Antibody Edits Against a Bacillales Transcriptional Repressor

The target is a transcriptional repressor from Bacillales, possibly a single domain of it: MDDHIVSVTQQVKHLGKRLTIQRRAVLLLMLTTRKFYTAKDIYHALKNEMPNITLSTVYTSLRFFVKMGIFKEHVHHDSPNQFECVVTMDEIQLPEVI

The starting antibody Fv, with heavy (HC) and light (LC) chains each numbered sequentially: VH: QVQLVQSGAEVQKPGASVKVSCKASGYTFLGEEINWVRQATGQGLEWMGWMLPYNGNTGYAQKFQGRVTLTRNTSISTAYMELTSLRSEDTAVYYCATGIETPSDPYDRLDYWGQGTLVTVSS VL: DIQLTQSPSSLSASVGDSVTITCRASQGSYSLLAWYQQRPGKVPEVLIYADDKLQSGVPSRFSGSGSGTDFTLTISSLQPEDVATYYCQKDGITTETFGQGTRLEIK

Here is the predicted structure of the unmutated complex.
């Protein structure tokens, strides 16, 4: 669990970006649960520890990790979309930097 | 100083394909999505898709799914937009655009735009 | 894909007026909205991002508000240089959408 967080943190830093406190909390939740969660599920799971977190912050964190390939979005026609963490150590590889 | 420099104007026949390049400089190319947006003369902005150079992941507007392909060459910090099966309605200026995230301002928006590439589709 | 509908499609106003442009999303989402200005012959430029944050270098007479499905760009004390087309833009998880645009002219 901590090894996955360290690996993602290093990848994000290598890209000139930051794993914010909110992004880190979302990542940790998704790594520990291994469930399909909606944005609302994630929000409610984090709200008690992070009272200032918003649904917008959860949504932007999901967008960040989906674009990075760390999360996957499952689109549903008649229900809210769900998200899962698909990270393994071997799947998080940085392309050669020029 | 962030720059996006696009390839020159193109004239194509219906049914052909076009590939527009966008060379990026002044920021970490791998870390920020390149978006492609087009605009027909006198018309609105139309988002086509994004591509993240880090992993090559893409998302496409439904209208362009199957006709547009977004790629990159990371060794030369260049993104590409290829549009196939061209029609006269594809005549437009094509832009690449990106935003630069900073630690104090981690919100997406398109801060930097290429100069645009006119693609004309005529018989 | 979320569809964004701007109102009005065009408007004409006088220097010094306060004008509002609205942007309505076809469905609610928690994604953030941005506003862009495109002056004649120019590339688009960010005015407002993350619903209500003013881009650096943009005059404070521009402001954004709203949430959910209904968003507003307000231009107070309209200036001659504000002649432009204005676009809202909203992010999905893997898609993005622009509104159809609002042309602003000065009387």
């Amino acid at each position: 669990m901590d090894d996955h967080i360290v690996s993602v943190t290093q990848q994000v830093k290598h890209l000139g970006k930051r794993l914010t406190i909110q992004r880190r909390a979302v990542l940790l939740l998704m790594l520990t649960t291994r469930k399909f969660y909606t944005a609302k599920d994630i929000y409610h799971a984090l709200k008690n520890e992070m009272p200032n977190i918003t649904l917008s912050t959860v949504y932007t964190s999901l967008r960040f990790f989906v674009k990075m390939g760390i999360f996957k979005e499952h689109v549903h026609h008649d229900s809210p979309n769900q998200f899962e963490c698909v990270v393994t150590m071997d799947e998080i590889q940085l392309p050669e930097v020029i | 100083q962030v720059q996006l420099v696009q390839s020159g104007a193109e004239v194509q026949k219906p049914g052909a394909s076009v590939k527009v390049s966008c060379k990026a400089s002044g920021y970490t190319f791998l870390g920020e999505e390149i978006n492609w947006v087009r605009q027909a003369t006198g018309q609105g902005l139309e988002w086509m898709g994004w591509m993240l150079p880090y992993n090559g992941n893409t998302g496409y507007a439904q209208k362009f799914q199957g006709r547009v392909t977004l790629t990159r060459n990371t060794s030369i910090s260049t993104a590409y937009m290829e549009l196939t099966s061209l029609r006269s309605e594809d005549t437009a200026v094509y832009y690449c655009a990106t935003g630069i995230e900073t630690p104090s301002d981690p919100y997406d928006r398109l801060d930097y735009w290429g100069q645009g590439t006119l693609v004309t589709v005529s018989s | 894909d979320i569809q964004l509908t701007q109102s009005p499609s065009s408007l004409s106003a006088s220097v010094g007026d306060s004008v509002t442009i609205t942007c309505r999303a076809s469905q609610g989402s928690y994604s953030l909205l941005a506003w862009y200005q495109q002056r004649p012959g120019k590339v688009p430029e960010v005015l407002i991002y993350a619903d209500d944050k003013l881009q650096s270098g943009v005059p404070s007479r521009f402001s954004g508000s709203g949430s959910g499905t209904d968003f507003t760009l307000t231009i107070s004390s309209l200036q001659p240089e504000d002649v432009a087309t204005y676009y809202c833009q909203k992010d999905g998880i893997t898609t993005e959408t622009f509104g159809q645009g609002t042309r602003l002219e000065i009387k």

All structures and binding outcomes here are computed, and none has been measured.

The first candidate changes HC Leu30 to Ala, shortening a CDR-H1 side chain that packs on the target's Leu15. (Residues without HC or LC belong to the target.) Predicted affinity is about the same, so the starting design remains the baseline, the best design so far. Alanine only grazes Leu15 and Glu96, suggesting that the leucine's packing adds little.

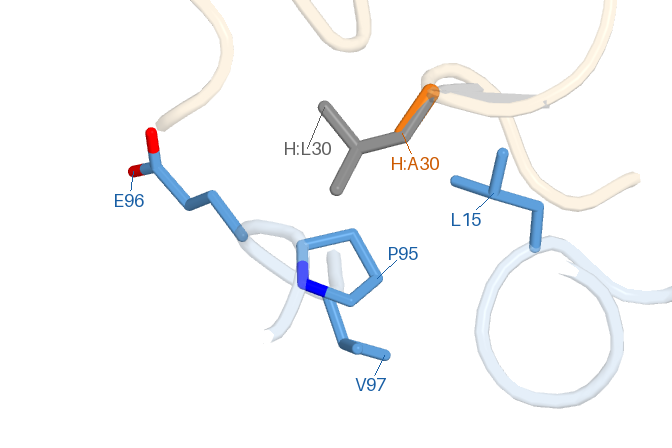
HC Leu30 to Ala near target Leu15 and Val97, with the old side chain gray, the new one orange and target residues blue. Only one of the repeated predictions is pictured each time, with dashes for its possible hydrogen bonds; some don't hold up in repeat predictions, and the text doesn't count them.

The next candidate combines LC Ser31 to Phe, Leu32 to Asn and Ile93 to Glu. The serine rests on Tyr59 and the leucine on Thr60, while the isoleucine, in CDR-L3, nestles among Tyr59, Leu62, Arg63, Val66, Glu73 and Phe83. It is predicted to bind far worse. LC Phe31 still meets Tyr59, but LC Glu93 gives up much of the packing and approaches Glu73. Like charges at a largely hydrophobic patch are a plausible cause, though no edit is isolated.

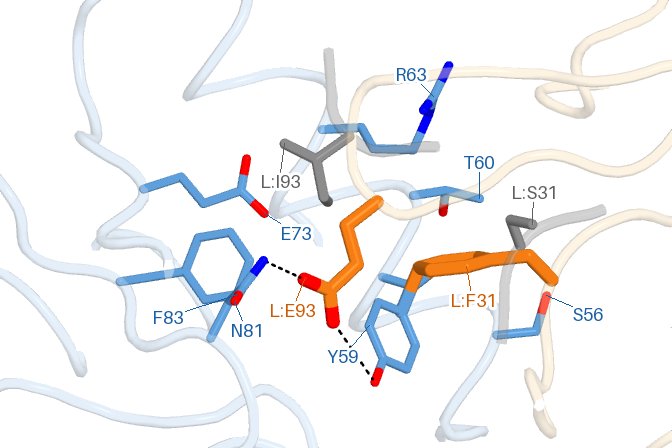
LC Ile93 to Glu and Ser31 to Phe, with target Tyr59, Arg63, Glu73 and Phe83.

LC Tyr30 to Trp, Leu32 to Pro and Asp91 to Ser come together. The old residues touch, respectively, Leu55, Ser56 and Tyr59; Thr60; and Arg63, through a salt bridge. Predicted affinity falls. Tryptophan keeps only Leu55, and the other replacements scarcely reach the target. HC Glu33 picks up Arg63, apparently without making up the losses.

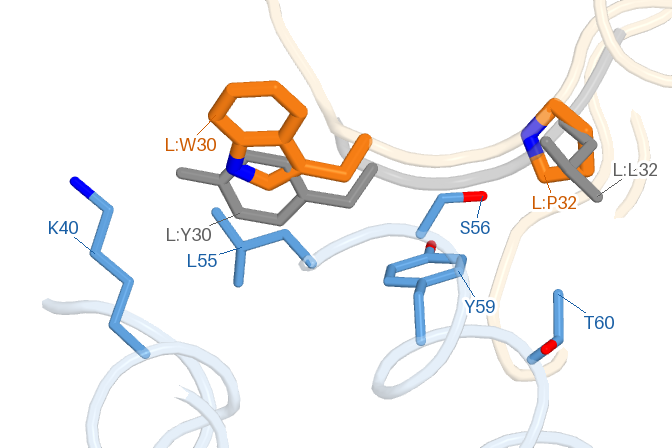
LC Tyr30 to Trp and Leu32 to Pro, with target Leu55, Ser56, Tyr59 and Thr60.

HC Pro106 to Thr alters a CDR-H3 residue that only brushes Arg23. The edit is expected to help and enters the baseline. Threonine packs on Arg23, and HC Glu101 gains a hydrogen bond to the Arg18 backbone. Removing the proline ring may let the loop settle closer.

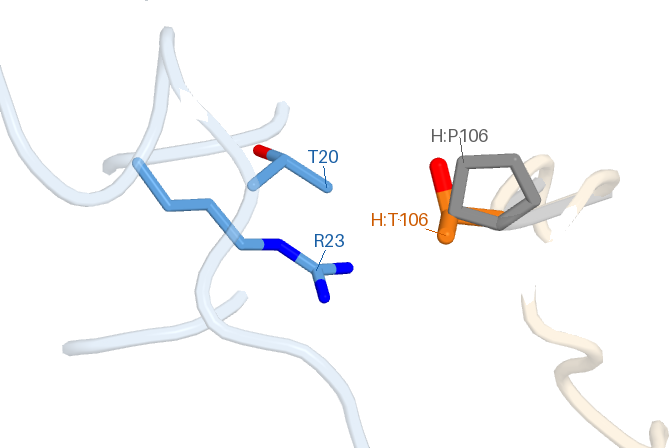
HC Pro106 to Thr beside target Thr20 and Arg23.

Next come HC Thr28 to Asn, Asp108 to Pro and Asp111 to Thr. The threonine packs on Leu15, HC Asp108 pairs with Arg63, and HC Asp111 has no steady contact. This candidate outperforms the baseline in silico and replaces it. Asparagine hydrogen bonds to the Leu15 backbone, proline packs on Arg63, and HC Tyr107 reaches Thr60. Other acidic residues already serve Arg63, which may make this salt bridge expendable.

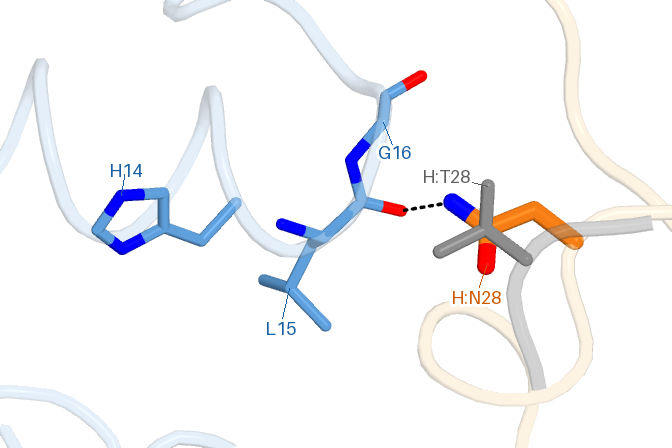
HC Thr28 to Asn near target His14, Leu15 and Gly16.

HC Asn28 to Val removes the amide that bonds to the Leu15 backbone. Predicted affinity holds roughly level, and the baseline stands. Valine packs on Gly16 instead, so that hydrogen bond seems replaceable.

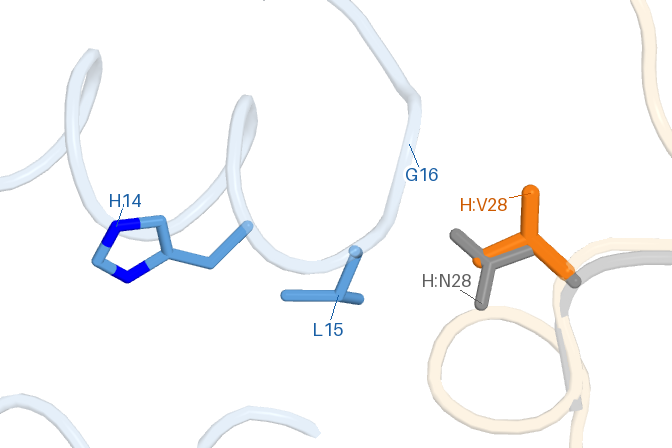
HC Asn28 to Val near target His14, Leu15 and Gly16.

Another candidate joins HC Tyr54 to Phe, HC Thr106 to Asp and LC Ser31 to Gly. The tyrosine packs on Leu15 and Pro95, the threonine now just skims Arg23 and Thr60, and the serine rests on Tyr59. It is predicted to bind about as well and is not kept. Phenylalanine packs on His14 and Leu15, aspartate bonds with Arg23 and Thr60, and glycine nearly loses Tyr59. Gains and losses may cancel, or each may be small.

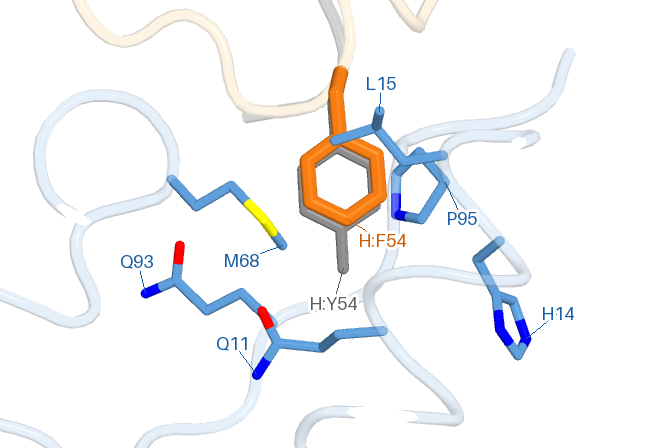
HC Tyr54 to Phe among target His14, Leu15 and Pro95.

Consider HC Asn57 to Leu, HC Pro108 to Ile and LC Ile93 to Thr. The asparagine bonds to the Lys67 backbone, the proline lies against Arg63, and the isoleucine fills the patch between Tyr59 and Phe83. These edits are predicted to weaken binding. Leucine cannot make the side-chain hydrogen bond, while HC Ile108 retains Arg63. Threonine bonds to Tyr59 and Glu73 but loses Leu62, perhaps a poor exchange in hydrophobic surroundings.

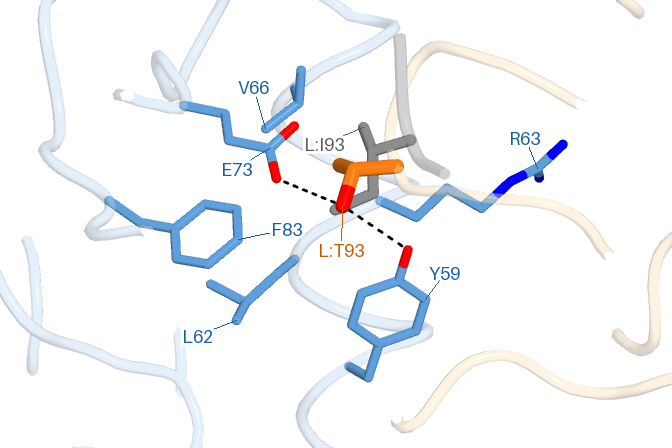
LC Ile93 to Thr among target Tyr59, Leu62, Val66, Glu73 and Phe83.

HC Leu30 to Ile accompanies LC Gly92 to Glu and Thr94 to Leu. The leucine currently packs on Val97, the glycine grazes Tyr59, and the threonine grazes Val66 and Glu73. Predicted affinity rises, making this the baseline. HC Ile30 packs on Leu15, LC Leu94 packs on Val66, and LC Glu92 stays peripheral. LC Ile93 also gains a backbone hydrogen bond to Lys67. Better hydrophobic coverage is a reasonable explanation, but the credit cannot be divided.

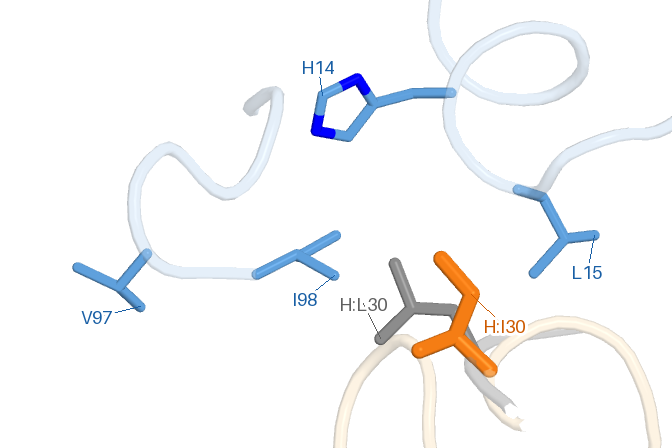
HC Leu30 to Ile near target Leu15 and Val97.

The following candidate carries HC Gly31 to Gln, LC Ser31 to Leu and LC Asp91 to Ser. The glycine backbone bonds to Lys17, the serine touches Tyr59, and the aspartate holds both Tyr59 and Arg63. It underperforms in silico. The antibody shifts: glutamine engages Arg18, HC Glu32 swaps Lys17 for Arg18, and both LC replacements make only faint contact. Losing the aspartate's grip may contribute to the displacement.

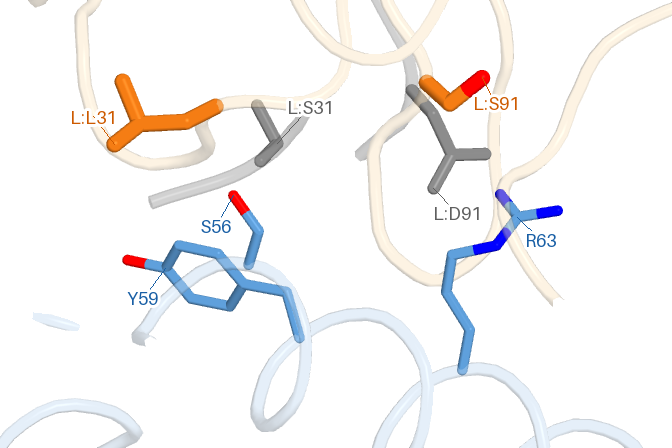
LC Asp91 to Ser and Ser31 to Leu, with target Ser56, Tyr59 and Arg63.

Now take HC Leu52 to Ile, Glu101 to Leu and Tyr107 to Ile. The leucine lightly touches Leu15, Lys67 and Met68, the glutamate forms salt bridges with Lys17 and Arg23, and the tyrosine bonds to Ser56 and packs on Thr60. Predicted affinity falls sharply. HC Ile52 packs on Lys67, but HC Leu101 loses steady contact and HC Ile107 hardly reaches Thr60. Aliphatic side chains supply neither charge nor hydrogen bonds, which probably explains the drop.

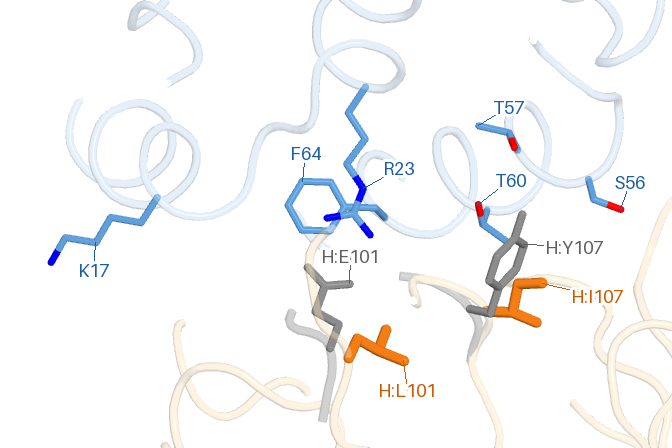
HC Glu101 to Leu and Tyr107 to Ile, with target Lys17, Arg23, Ser56 and Thr60.

HC Tyr54 to Phe returns, with HC Asn57 to Ser and LC Leu94 to Ile. The tyrosine covers His14, Leu15 and Pro95, the asparagine bonds to the Lys67 backbone, and the leucine covers Val66. The combination is expected to hurt. Phenylalanine and isoleucine preserve the packing, whereas serine misses the hydrogen bond. The shorter side chain is the likeliest cause, consistent with the earlier candidate lacking this asparagine.

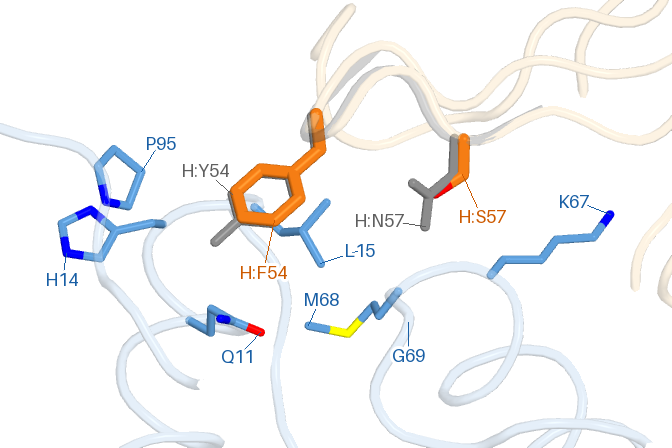
HC Tyr54 to Phe and Asn57 to Ser, with target His14, Leu15, Lys67 and Pro95.

LC Gln27 to Asn shortens a CDR-L1 residue that grazes His77. Predicted binding is essentially unchanged, and the edit is dropped. Asparagine has no steady contact, and LC Tyr30 gains contacts with Ser56 and Tyr59 to no evident benefit.

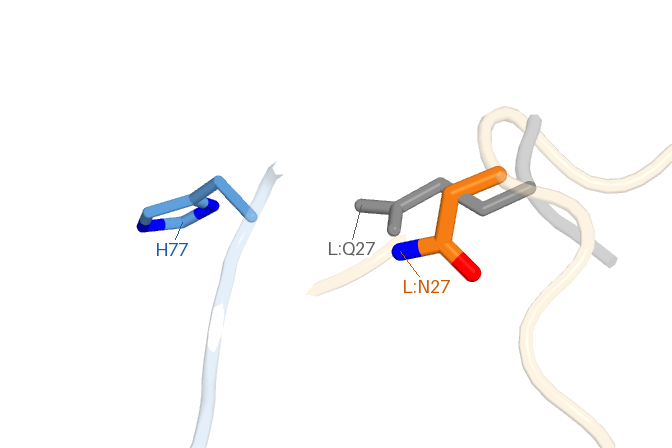
LC Gln27 to Asn near target His77.

HC Thr111 to Asp is combined with LC Glu92 to Gln and Glu96 to Met. The threonine makes no steady contact, LC Glu92 skims Tyr59 and Glu73, and LC Glu96 pairs with Arg63. The candidate performs about equally in silico, leaving the baseline in place. Glutamine stays marginal, and the other replacements lack steady contacts. Again, one of the acidic partners of Arg63 appears dispensable.

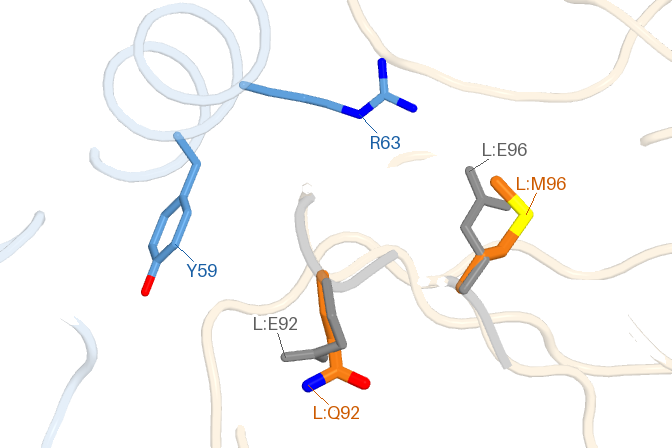
LC Glu92 to Gln and Glu96 to Met, with target Tyr59 and Arg63.

Next are HC Glu32 to Arg, HC Leu52 to Gln and LC Asp91 to Asn. The glutamate pairs with Lys17, the leucine brushes Leu15, Lys67 and Met68, and the aspartate grips Tyr59 and Arg63. Together they are predicted to weaken binding greatly. No replacement holds a steady contact, and the antibody moves. Reversing one negative charge and neutralizing another likely suits this basic surface poorly.

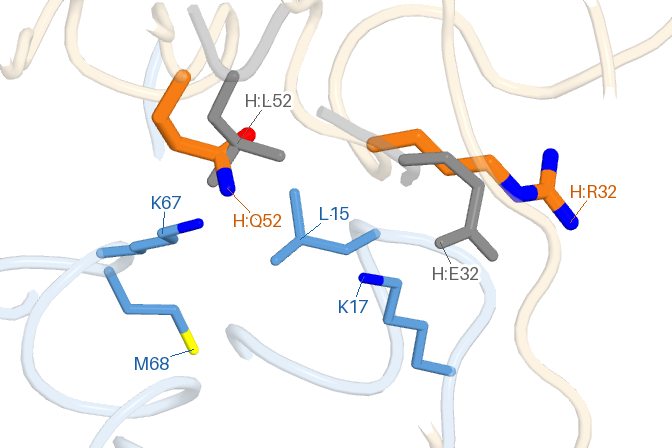
HC Leu52 to Gln and Glu32 to Arg, with target Leu15, Lys17, Lys67 and Met68.

LC Tyr30 to Leu, Ser31 to Trp and Leu32 to Tyr remodel CDR-L1, where the tyrosine packs on Lys40 and Leu55 and the others on Tyr59. This candidate is predicted to bind worse. LC Tyr32 retains Tyr59, but leucine only grazes it and tryptophan finds no steady partner. Lost packing is the probable cost.

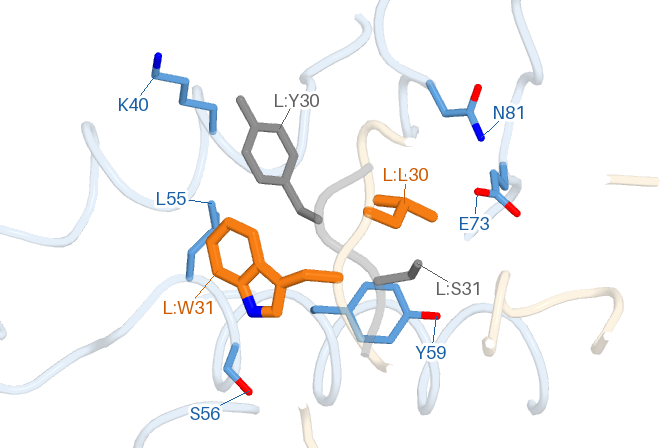
LC Tyr30 to Leu and Ser31 to Trp, with target Lys40, Leu55 and Tyr59.

The best design overall is the baseline set by the ninth candidate, predicted to bind far better than the start. It carries HC Asn28, Ile30, Thr106, Pro108 and Thr111, plus LC Glu92 and Leu94.

Its sequence is: VH: QVQLVQSGAEVQKPGASVKVSCKASGYNFIGEEINWVRQATGQGLEWMGWMLPYNGNTGYAQKFQGRVTLTRNTSISTAYMELTSLRSEDTAVYYCATGIETPSDTYPRLTYWGQGTLVTVSS VL: DIQLTQSPSSLSASVGDSVTITCRASQGSYSLLAWYQQRPGKVPEVLIYADDKLQSGVPSRFSGSGSGTDFTLTISSLQPEDVATYYCQKDEILTETFGQGTRLEIK

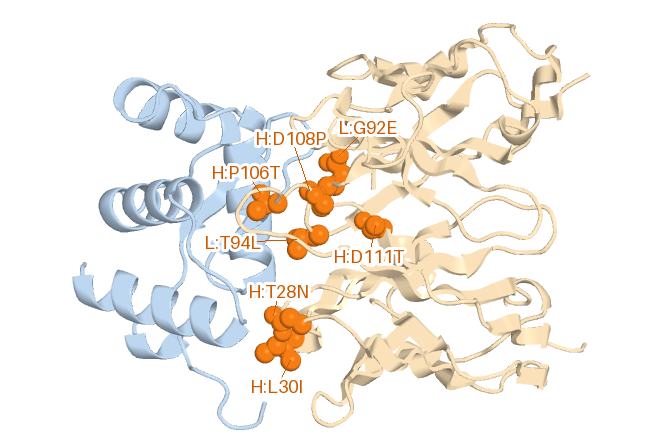
The whole final complex, with the target pale blue, the binder pale orange and side chains that differ from the start as orange spheres.

For this target, the predictions favor acidic side chains facing its basic ones: HC Glu32 at Lys17, HC Glu101 at Lys17 and Arg23, and LC Asp91 at Arg63. They favor hydrophobic LC Ile93 and Leu94 over the patch around Val66, an amide at HC 57 for the Lys67 backbone, and tyrosines at HC 107 and LC 30. Threonine outperforms proline at HC 106, the only gain isolated to one edit, while HC 28, HC 30 and LC 27 appear tolerant.

Although the evidence comes from combined edits, the predictions argue against polar or charged residues at LC 93, bulky ones at LC 31, and removing or reversing the key negative charges. Extra salt bridges to Arg63 appear optional as long as LC Asp91 remains.